Side-chain preferences of a minibinder against a Fulvivirga isomerase

An arginine on a loop, with a long stem and a positively charged tip, was the most distinctive residue of this site on N-(5'-phosphoribosyl)anthranilate isomerase from Fulvivirga, an enzyme of tryptophan biosynthesis. Most of the site consisted of loops, with smaller contributions from helices and strands. All structures and binding outcomes here are computational estimates, and none has been measured.

Target sequence: MPKLNNIRLKICGLRDNISEVVDLQPDYAGFIFYDRSPRCMATRVAAEQVKAIPDTVAKVGVFVNQSLGEVCSTVKEFDLQYVQLHGVENVNYCKRLHAEEVKIIKVFSGNEDLNEQLLDQYAPFIDFYLFDTRTDKPGGTGEKFNWEKLRHFDLQKPVFLSGGIDLDNIGEIESLDFGLHAIDVNSRFEVEPGLKNIDLLKKLKNKMKSVLQKEKH

Starting binder, 65 residues: NLSEEEDDERQDLLFELAKAYVKAYDIGLGSEAMRKVRARIAKAFKEGLITREQIRWIIAVGAPR

A model of the two together, with the target as the first chain:
Amino acid sequence: MPKLNNIRLKICGLRDNISEVVDLQPDYAGFIFYDRSPRCMATRVAAEQVKAIPDTVAKVGVFVNQSLGEVCSTVKEFDLQYVQLHGVENVNYCKRLHAEEVKIIKVFSGNEDLNEQLLDQYAPFIDFYLFDTRTDKPGGTGEKFNWEKLRHFDLQKPVFLSGGIDLDNIGEIESLDFGLHAIDVNSRFEVEPGLKNIDLLKKLKNKMKSVLQKEKH
Amino acid sequence: NLSEEEDDERQDLLFELAKAYVKAYDIGLGSEAMRKVRARIAKAFKEGLITREQIRWIIAVGAPR
Repeated sequence: MPKLNNIRLKICGLRDNISEVVDLQPDYAGFIFYDRSPRCMATRVAAEQVKAIPDTVAKVGVFVNQSLGEVCSTVKEFDLQYVQLHGVENVNYCKRLHAEEVKIIKVFSGNEDLNEQLLDQYAPFIDFYLFDTRTDKPGGTGEKFNWEKLRHFDLQKPVFLSGGIDLDNIGEIESLDFGLHAIDVNSRFEVEPGLKNIDLLKKLKNKMKSVLQKEKH
Repeated sequence: NLSEEEDDERQDLLFELAKAYVKAYDIGLGSEAMRKVRARIAKAFKEGLITREQIRWIIAVGAPR
């Protein structure tokens, strides 16, 4: 298992200041195509603006419960390399999408989705797991995400870690010893939905260097 | 093992239930729409068409973020 010093950065929910965020050189830029999200792309961003992003930044489309045809049309329109599936897309959906030559990130939320058999069923047809660590549900218990359960899994795919990551809790990454590929940040680094706070993102990148450099010896 | 046609039907059902749940949530948790979608979910589960994990996903996706 590689050291945490190779962890990549995904910044998700870009819309209103895409170029300023891309100038920070994240590894991944996320664009939300779900109309119930306050960060939805909708008609606010021309595809040409996204296509102009340098190839050094991978473009991720985030979708919820959309047909393969709709997803594939958007992938082509925006020149996306990754599809993030945040809905109820089952194994067969992933299998069909896998044939379309895009990288697939399948989202698993909460401690109830920490099920090794479930993860293994998806693994042949996806490229990454994404664990959304917000364990709070509407009216929920506030249960903490169970990192110890994940530590004991034989994870078949590399991991994006998401869910309320901020400057105060990012240090918890040092305690992780599974196949963590990237962290995914969104709402804690915004001025308002879709408008990223550049100064906070700069602080994040500096803090990631500090945390990850301690893992290098 | 499910046929390709059966798998497609299961995915279509999941999408339909999730979208119906979201619409019902917007109307209100005590609404007739919510009662009806919950009954549809319960029936689908009883018939083995959806799993307990998928029910949790339908409910989680239905909550706004």

In the starting model, the binder's first helix laid Q11, F15 and A18 against the patch around target V88 and Y93, while binder D8 and D26 paired with target R96 and R36, respectively. The third helix set binder W57 against target F108 and its neighbours, then gave way to a short terminal loop. Each mutant was made from, and compared with, the working design, meaning the best sequence up to that point.

F15L+Y25F, both in the first helix, came out far behind in the prediction. Binder F15 had rested against target N65, V88, E89 and Y93, whereas binder Y25 only grazed target P138. The mutant could not be placed reliably. Losing the broad ring at position 15 was the likelier cause, although this pair did not separate the two swaps.

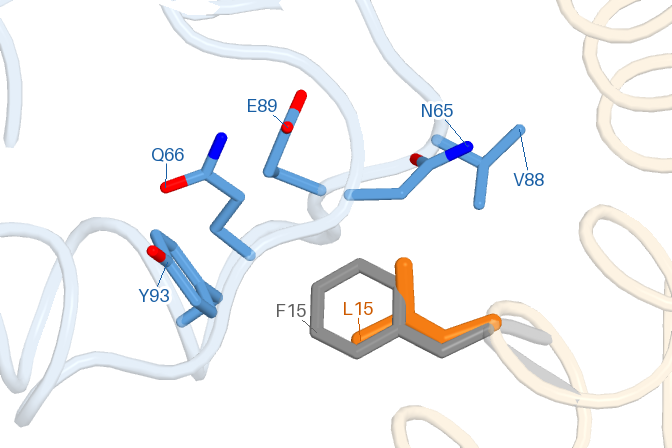
F15L laid onto the earlier pose, with the old side chain gray, the new one orange, and target N65, Q66, V88, E89 and Y93 blue. Throughout, dashed lines are the polar contacts of just the one model drawn; a bond that most other predictions lack is treated as absent in the text.

With Q54R, in the third helix, predicted affinity fell. The glutamine had made only marginal contact with target N90, and the arginine version had no dependable pose. So small an original contact did not explain the loss.

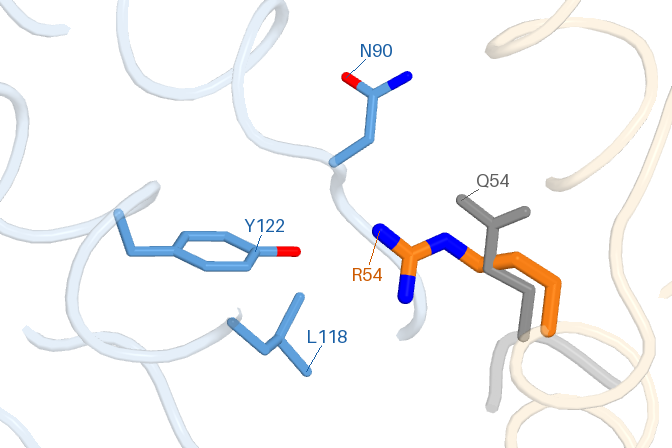
Q54R beside target N90, L118 and Y122.

L14F+V61A, in the first and third helices, left computed binding about level and was not kept. Binder F14 leaned on target N65 and V88, and position 61 exchanged packing against target G87 for a backbone hydrogen bond to target R36. The binder shifted, gaining polar contacts through its E4 and D7 while its Q11 lost hydrogen bonds to the target backbone. Gains and losses may have cancelled.

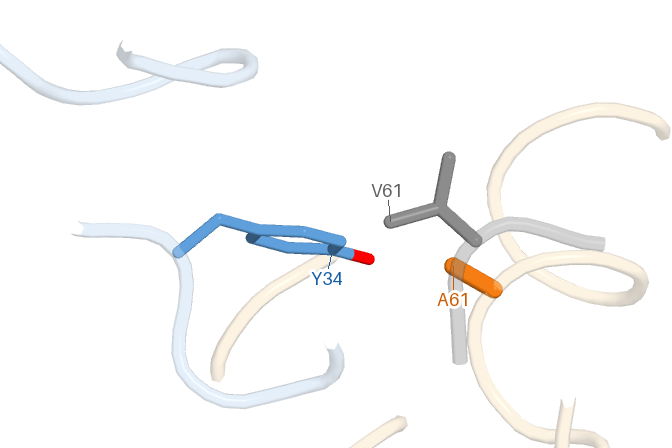
V61A near target Y34, with the old binder laid onto the new pose.

P64L, in the terminal loop, raised predicted affinity greatly and gave the new working design. Proline had hardly reached target R36, but leucine settled against target Y34, V64 and H86, and binder R65 came to lie along target R36. A longer nonpolar side chain probably covered surface that the compact proline ring could not reach.

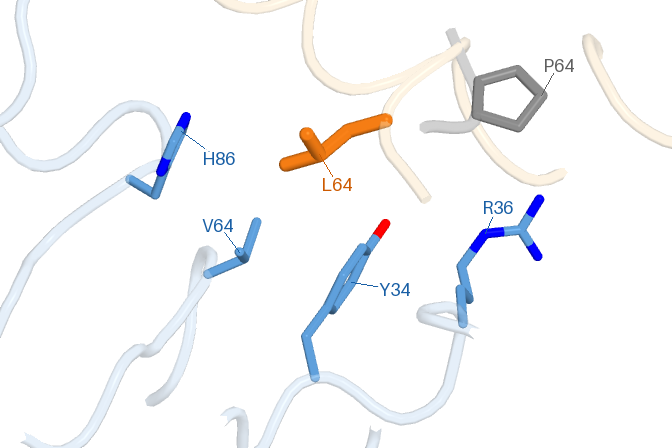
P64L with target Y34, R36, V64 and H86.

Computed binding went down sharply with Q11L. This first-helix glutamine had hydrogen-bonded to the backbone of target V88 and N90 while fitting against target E89, N90 and Y93. Leucine has similar bulk but no amide to make those bonds, which plausibly explained why no reliable pose emerged.

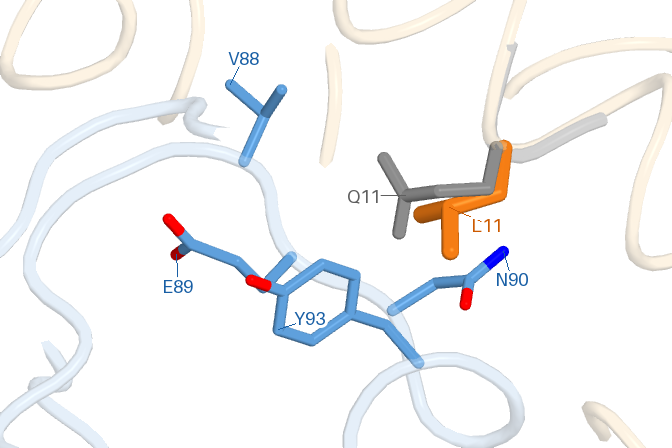
Q11L laid onto the earlier pose, beside target V88, E89, N90 and Y93.

R65A, at the end of the binder, was computed to be unfavorable. The arginine had lain against target R36 despite their shared positive charge. Alanine merely brushed target R36, S37 and P38, and binder L64 lost its contact with target V64. The long side chain's packing apparently outweighed the repulsion.

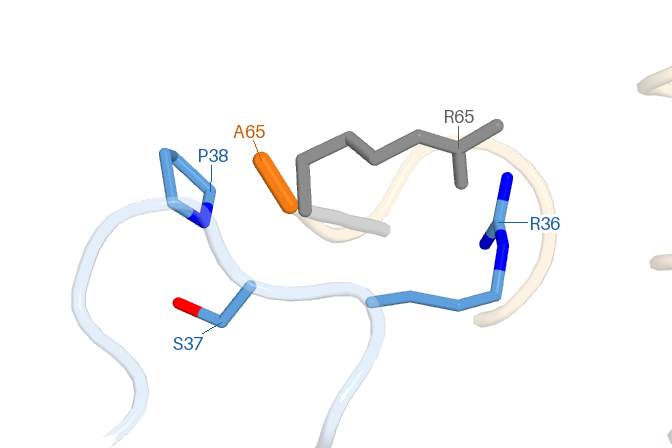
R65A next to target R36, S37 and P38.

F15M+R65K came out behind in the prediction. Methionine kept the contacts with target N65 and Y93 but gave up those with target Q66, V88 and E89, while lysine scarcely met the target loop from R36 to R39. New hydrogen bonds from binder Q11 and K19 did not compensate. Both swaps thinned the packing, so either could have been responsible.

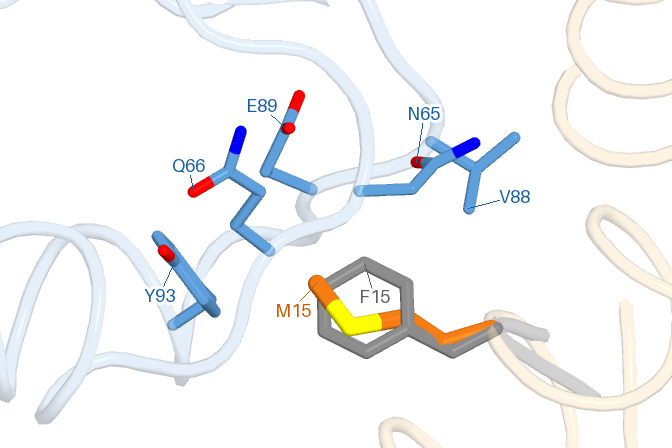
F15M among target N65, Q66, V88, E89 and Y93.

Predicted affinity fell steeply for F15Q. The phenylalanine ring had bridged the target loop at N65 and Q66 and the patch at V88, E89 and Y93, and without it the binder had no trustworthy placement. A flexible polar amide was probably a poor substitute for that flat nonpolar face.

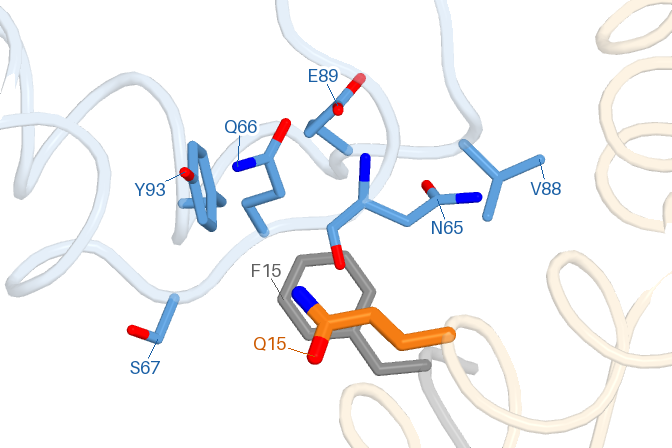
F15Q with target N65, Q66, S67, V88, E89 and Y93.

D26W, in the first helix, was computed to be strongly unfavorable. Aspartate had formed a salt bridge with target R36, which tryptophan only skimmed. Binder R65 also lost its contact with that arginine, although binder K19 gained a hydrogen bond to the backbone of target N65. Here a complementary charge seemed to matter more than a large ring.

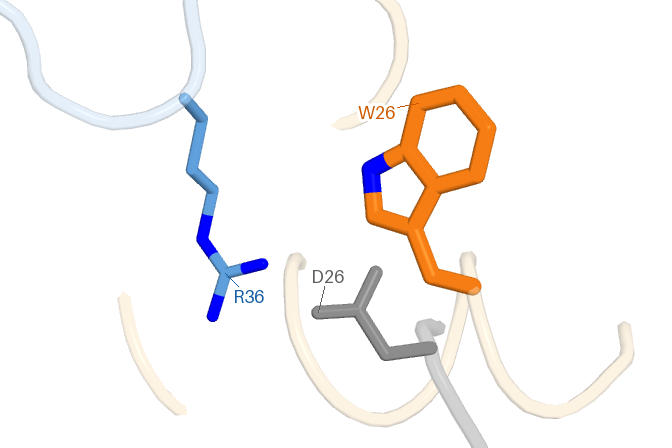
D26W beside target R36.

F15N sent computed binding far down. The ring's contacts around target V88 and Y93 gave way to an uncertain pose. Asparagine is both short and polar, and the result supported the inference that this spot needed a large hydrophobic surface.

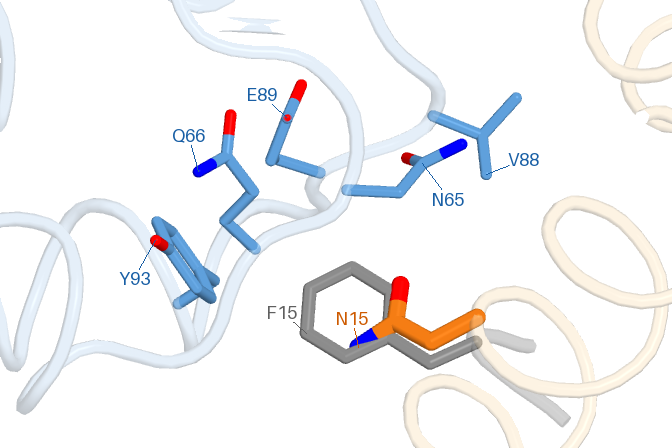
F15N facing target N65, Q66, V88, E89 and Y93.

A18I, in the first helix, finished far behind in the prediction. Alanine had sat directly against target V88, yet the larger isoleucine made only glancing contact with target N65 and V88. The pose moved, and despite new polar contacts at binder E4 and D7, binder D8 lost its hydrogen bond to target N92 and binder Q11 came away from target E89 and Y93. The branched side chain probably lacked room and displaced the helix.

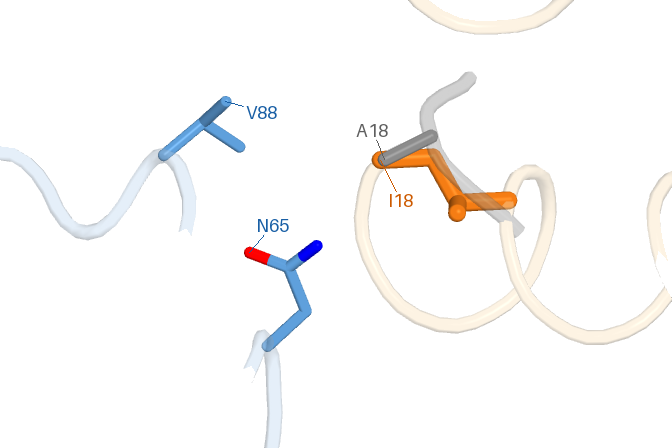
A18I near target N65 and V88.

R56E+W57E, in the third helix, came out ahead in the prediction and became the working design. Binder R56 had bonded to the backbone of target E112 and paired with target D113, whereas E56 put a like charge near D113. Binder W57 had touched target V88, K106, F108 and Y122 and hydrogen-bonded to target D113, while E57 made little contact. Binder K19 gained a bond to the backbone of target N65, but it had done so in two losing mutants as well. The contacts did not explain this improvement, and neither swap could be credited alone.

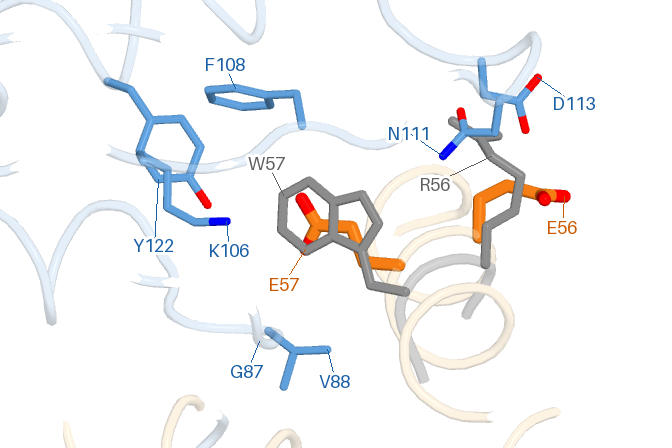
R56E+W57E with target V88, K106, F108, N111, D113 and Y122.

For Q11E+G62L, in the first and third helices, predicted affinity fell a long way, and no credible pose remained. Glutamate cannot donate hydrogen bonds to the target backbone as glutamine can, and it would put a negative charge beside target E89. Leucine also added bulk where binder G62 had just reached target R36, so the blame could not be assigned to one swap.

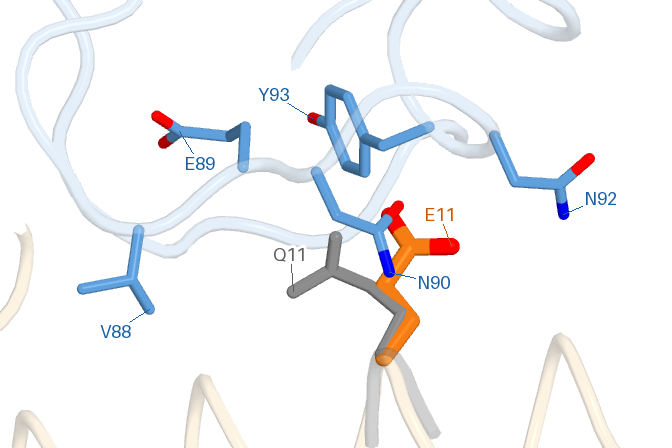
Q11E laid onto the earlier pose, with target V88, E89, N90, N92 and Y93.

Computed binding went up with E53F, in the third helix, and the swap was carried forward. Glutamate had hydrogen-bonded to target N115 and touched target L118. Phenylalanine spread across target F108, N111, D113, L114 and L118, and binder E57 gained hydrogen bonds to target S109 and N111. The target's phenylalanine and leucines likely made this patch a better match for a ring than for a carboxylate.

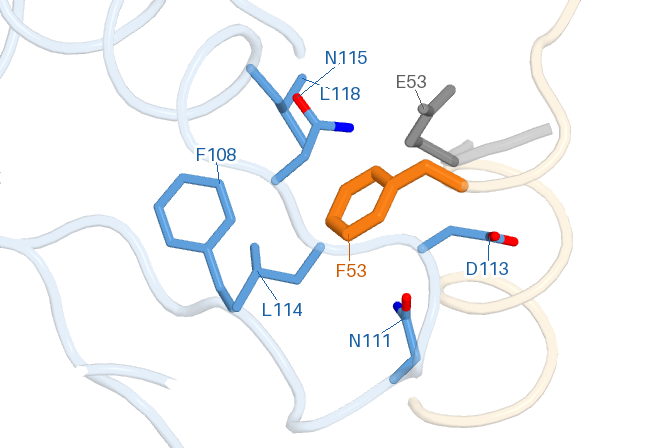
E53F among target F108, N111, D113, L114, N115 and L118.

D7L+G62A, in the first and third helices, was computed to be favorable, and both swaps entered the working design. Leucine lay against target N92 as aspartate had. Binder G62 had lacked any steady contact, but A62 hydrogen-bonded through its backbone to target R36. Binder E4 also gained a salt bridge to target K95, and binder R65 a backbone hydrogen bond to target R39. Alanine may have steadied the end of the helix, though neither swap was tested alone.

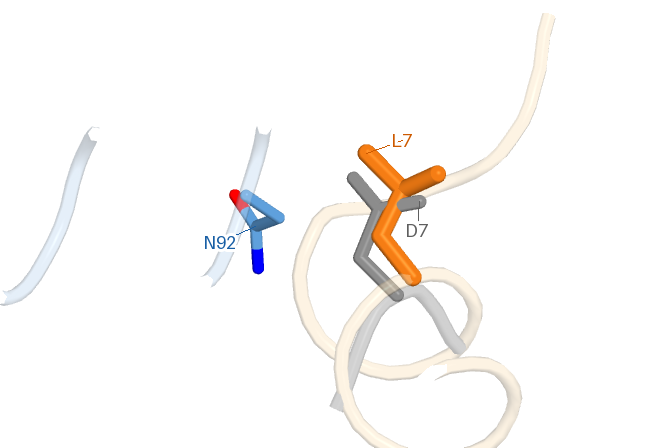
D7L beside target N92.

F53E, which restored the earlier glutamate, lowered predicted affinity. It recovered the hydrogen bond to target N115 and still touched target D113 and L118, but the contacts with target F108, N111 and L114 disappeared, as did the bond from binder E57 to target N111. The preference for the ring therefore held in both directions.

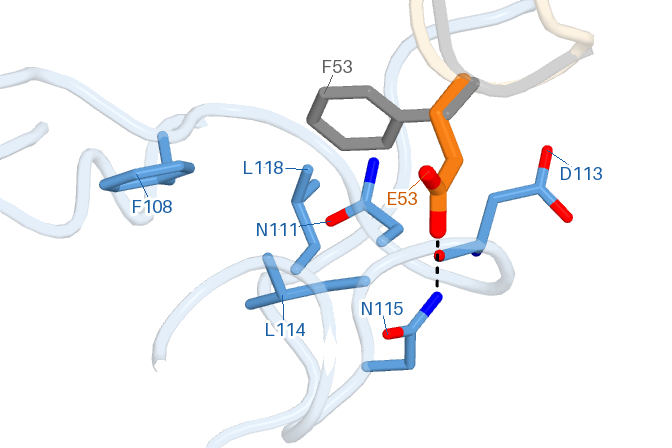
F53E among target F108, N111, D113, L114, N115 and L118.

I58M, in the third helix, left predicted affinity essentially unchanged and was not adopted. Both side chains only grazed target V88, which suggested a peripheral position. A new hydrogen bond from binder Q11 to target N90 and a contact between binder L14 and target V88 brought no clear benefit.

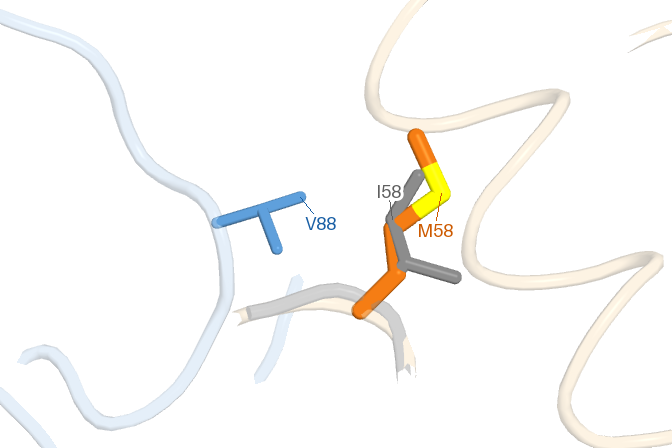
I58M near target V88.

The best design overall carried D7L+E53F+R56E+W57E+G62A+P64L. It came out far ahead of the start in the prediction, with a confidently modelled interface.

Final sequence: NLSEEELDERQDLLFELAKAYVKAYDIGLGSEAMRKVRARIAKAFKEGLITRFQIEEIIAVAALR

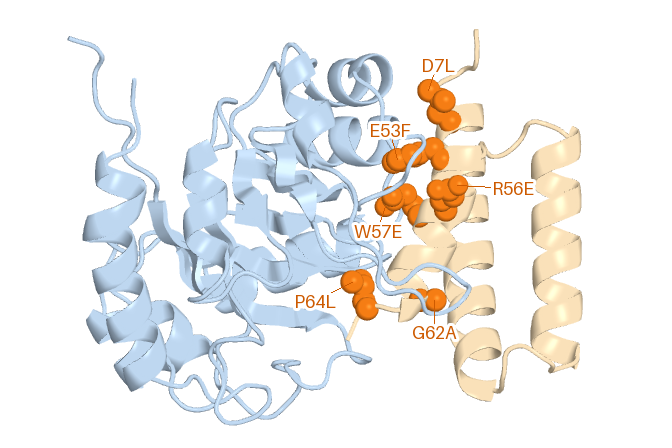
The whole final complex, with the target pale blue, the binder pale orange, and side chains that differ from the start as orange spheres.

Taken together, the predictions favored a first helix anchored by glutamine at binder position 11, bonding to the backbone of target V88 and N90, and phenylalanine at 15, covering the surface around target V88 and Y93. They also favored a small alanine at binder position 18 and an aspartate at 26 to meet target R36. Binder E4 and D8 paired with the basic patch at target K95 and R96, although neither was varied. Elsewhere, the clearest predicted gains came from hydrophobic side chains: phenylalanine at binder position 53 against target F108, L114 and L118, and leucine at 64 beside target H86. Arginine was preferred to alanine at binder position 65, while E56 with E57, and L7 with A62, were supported only as pairs.

The predictions argued against removing the amide at binder position 11, putting smaller or polar residues at 15, adding bulk at 18, trading the charge at 26 for a ring, or placing glutamate at 53 or arginine at 54. Binder positions 14, 58 and 61 tolerated the nonpolar swaps tried, with no computed gain.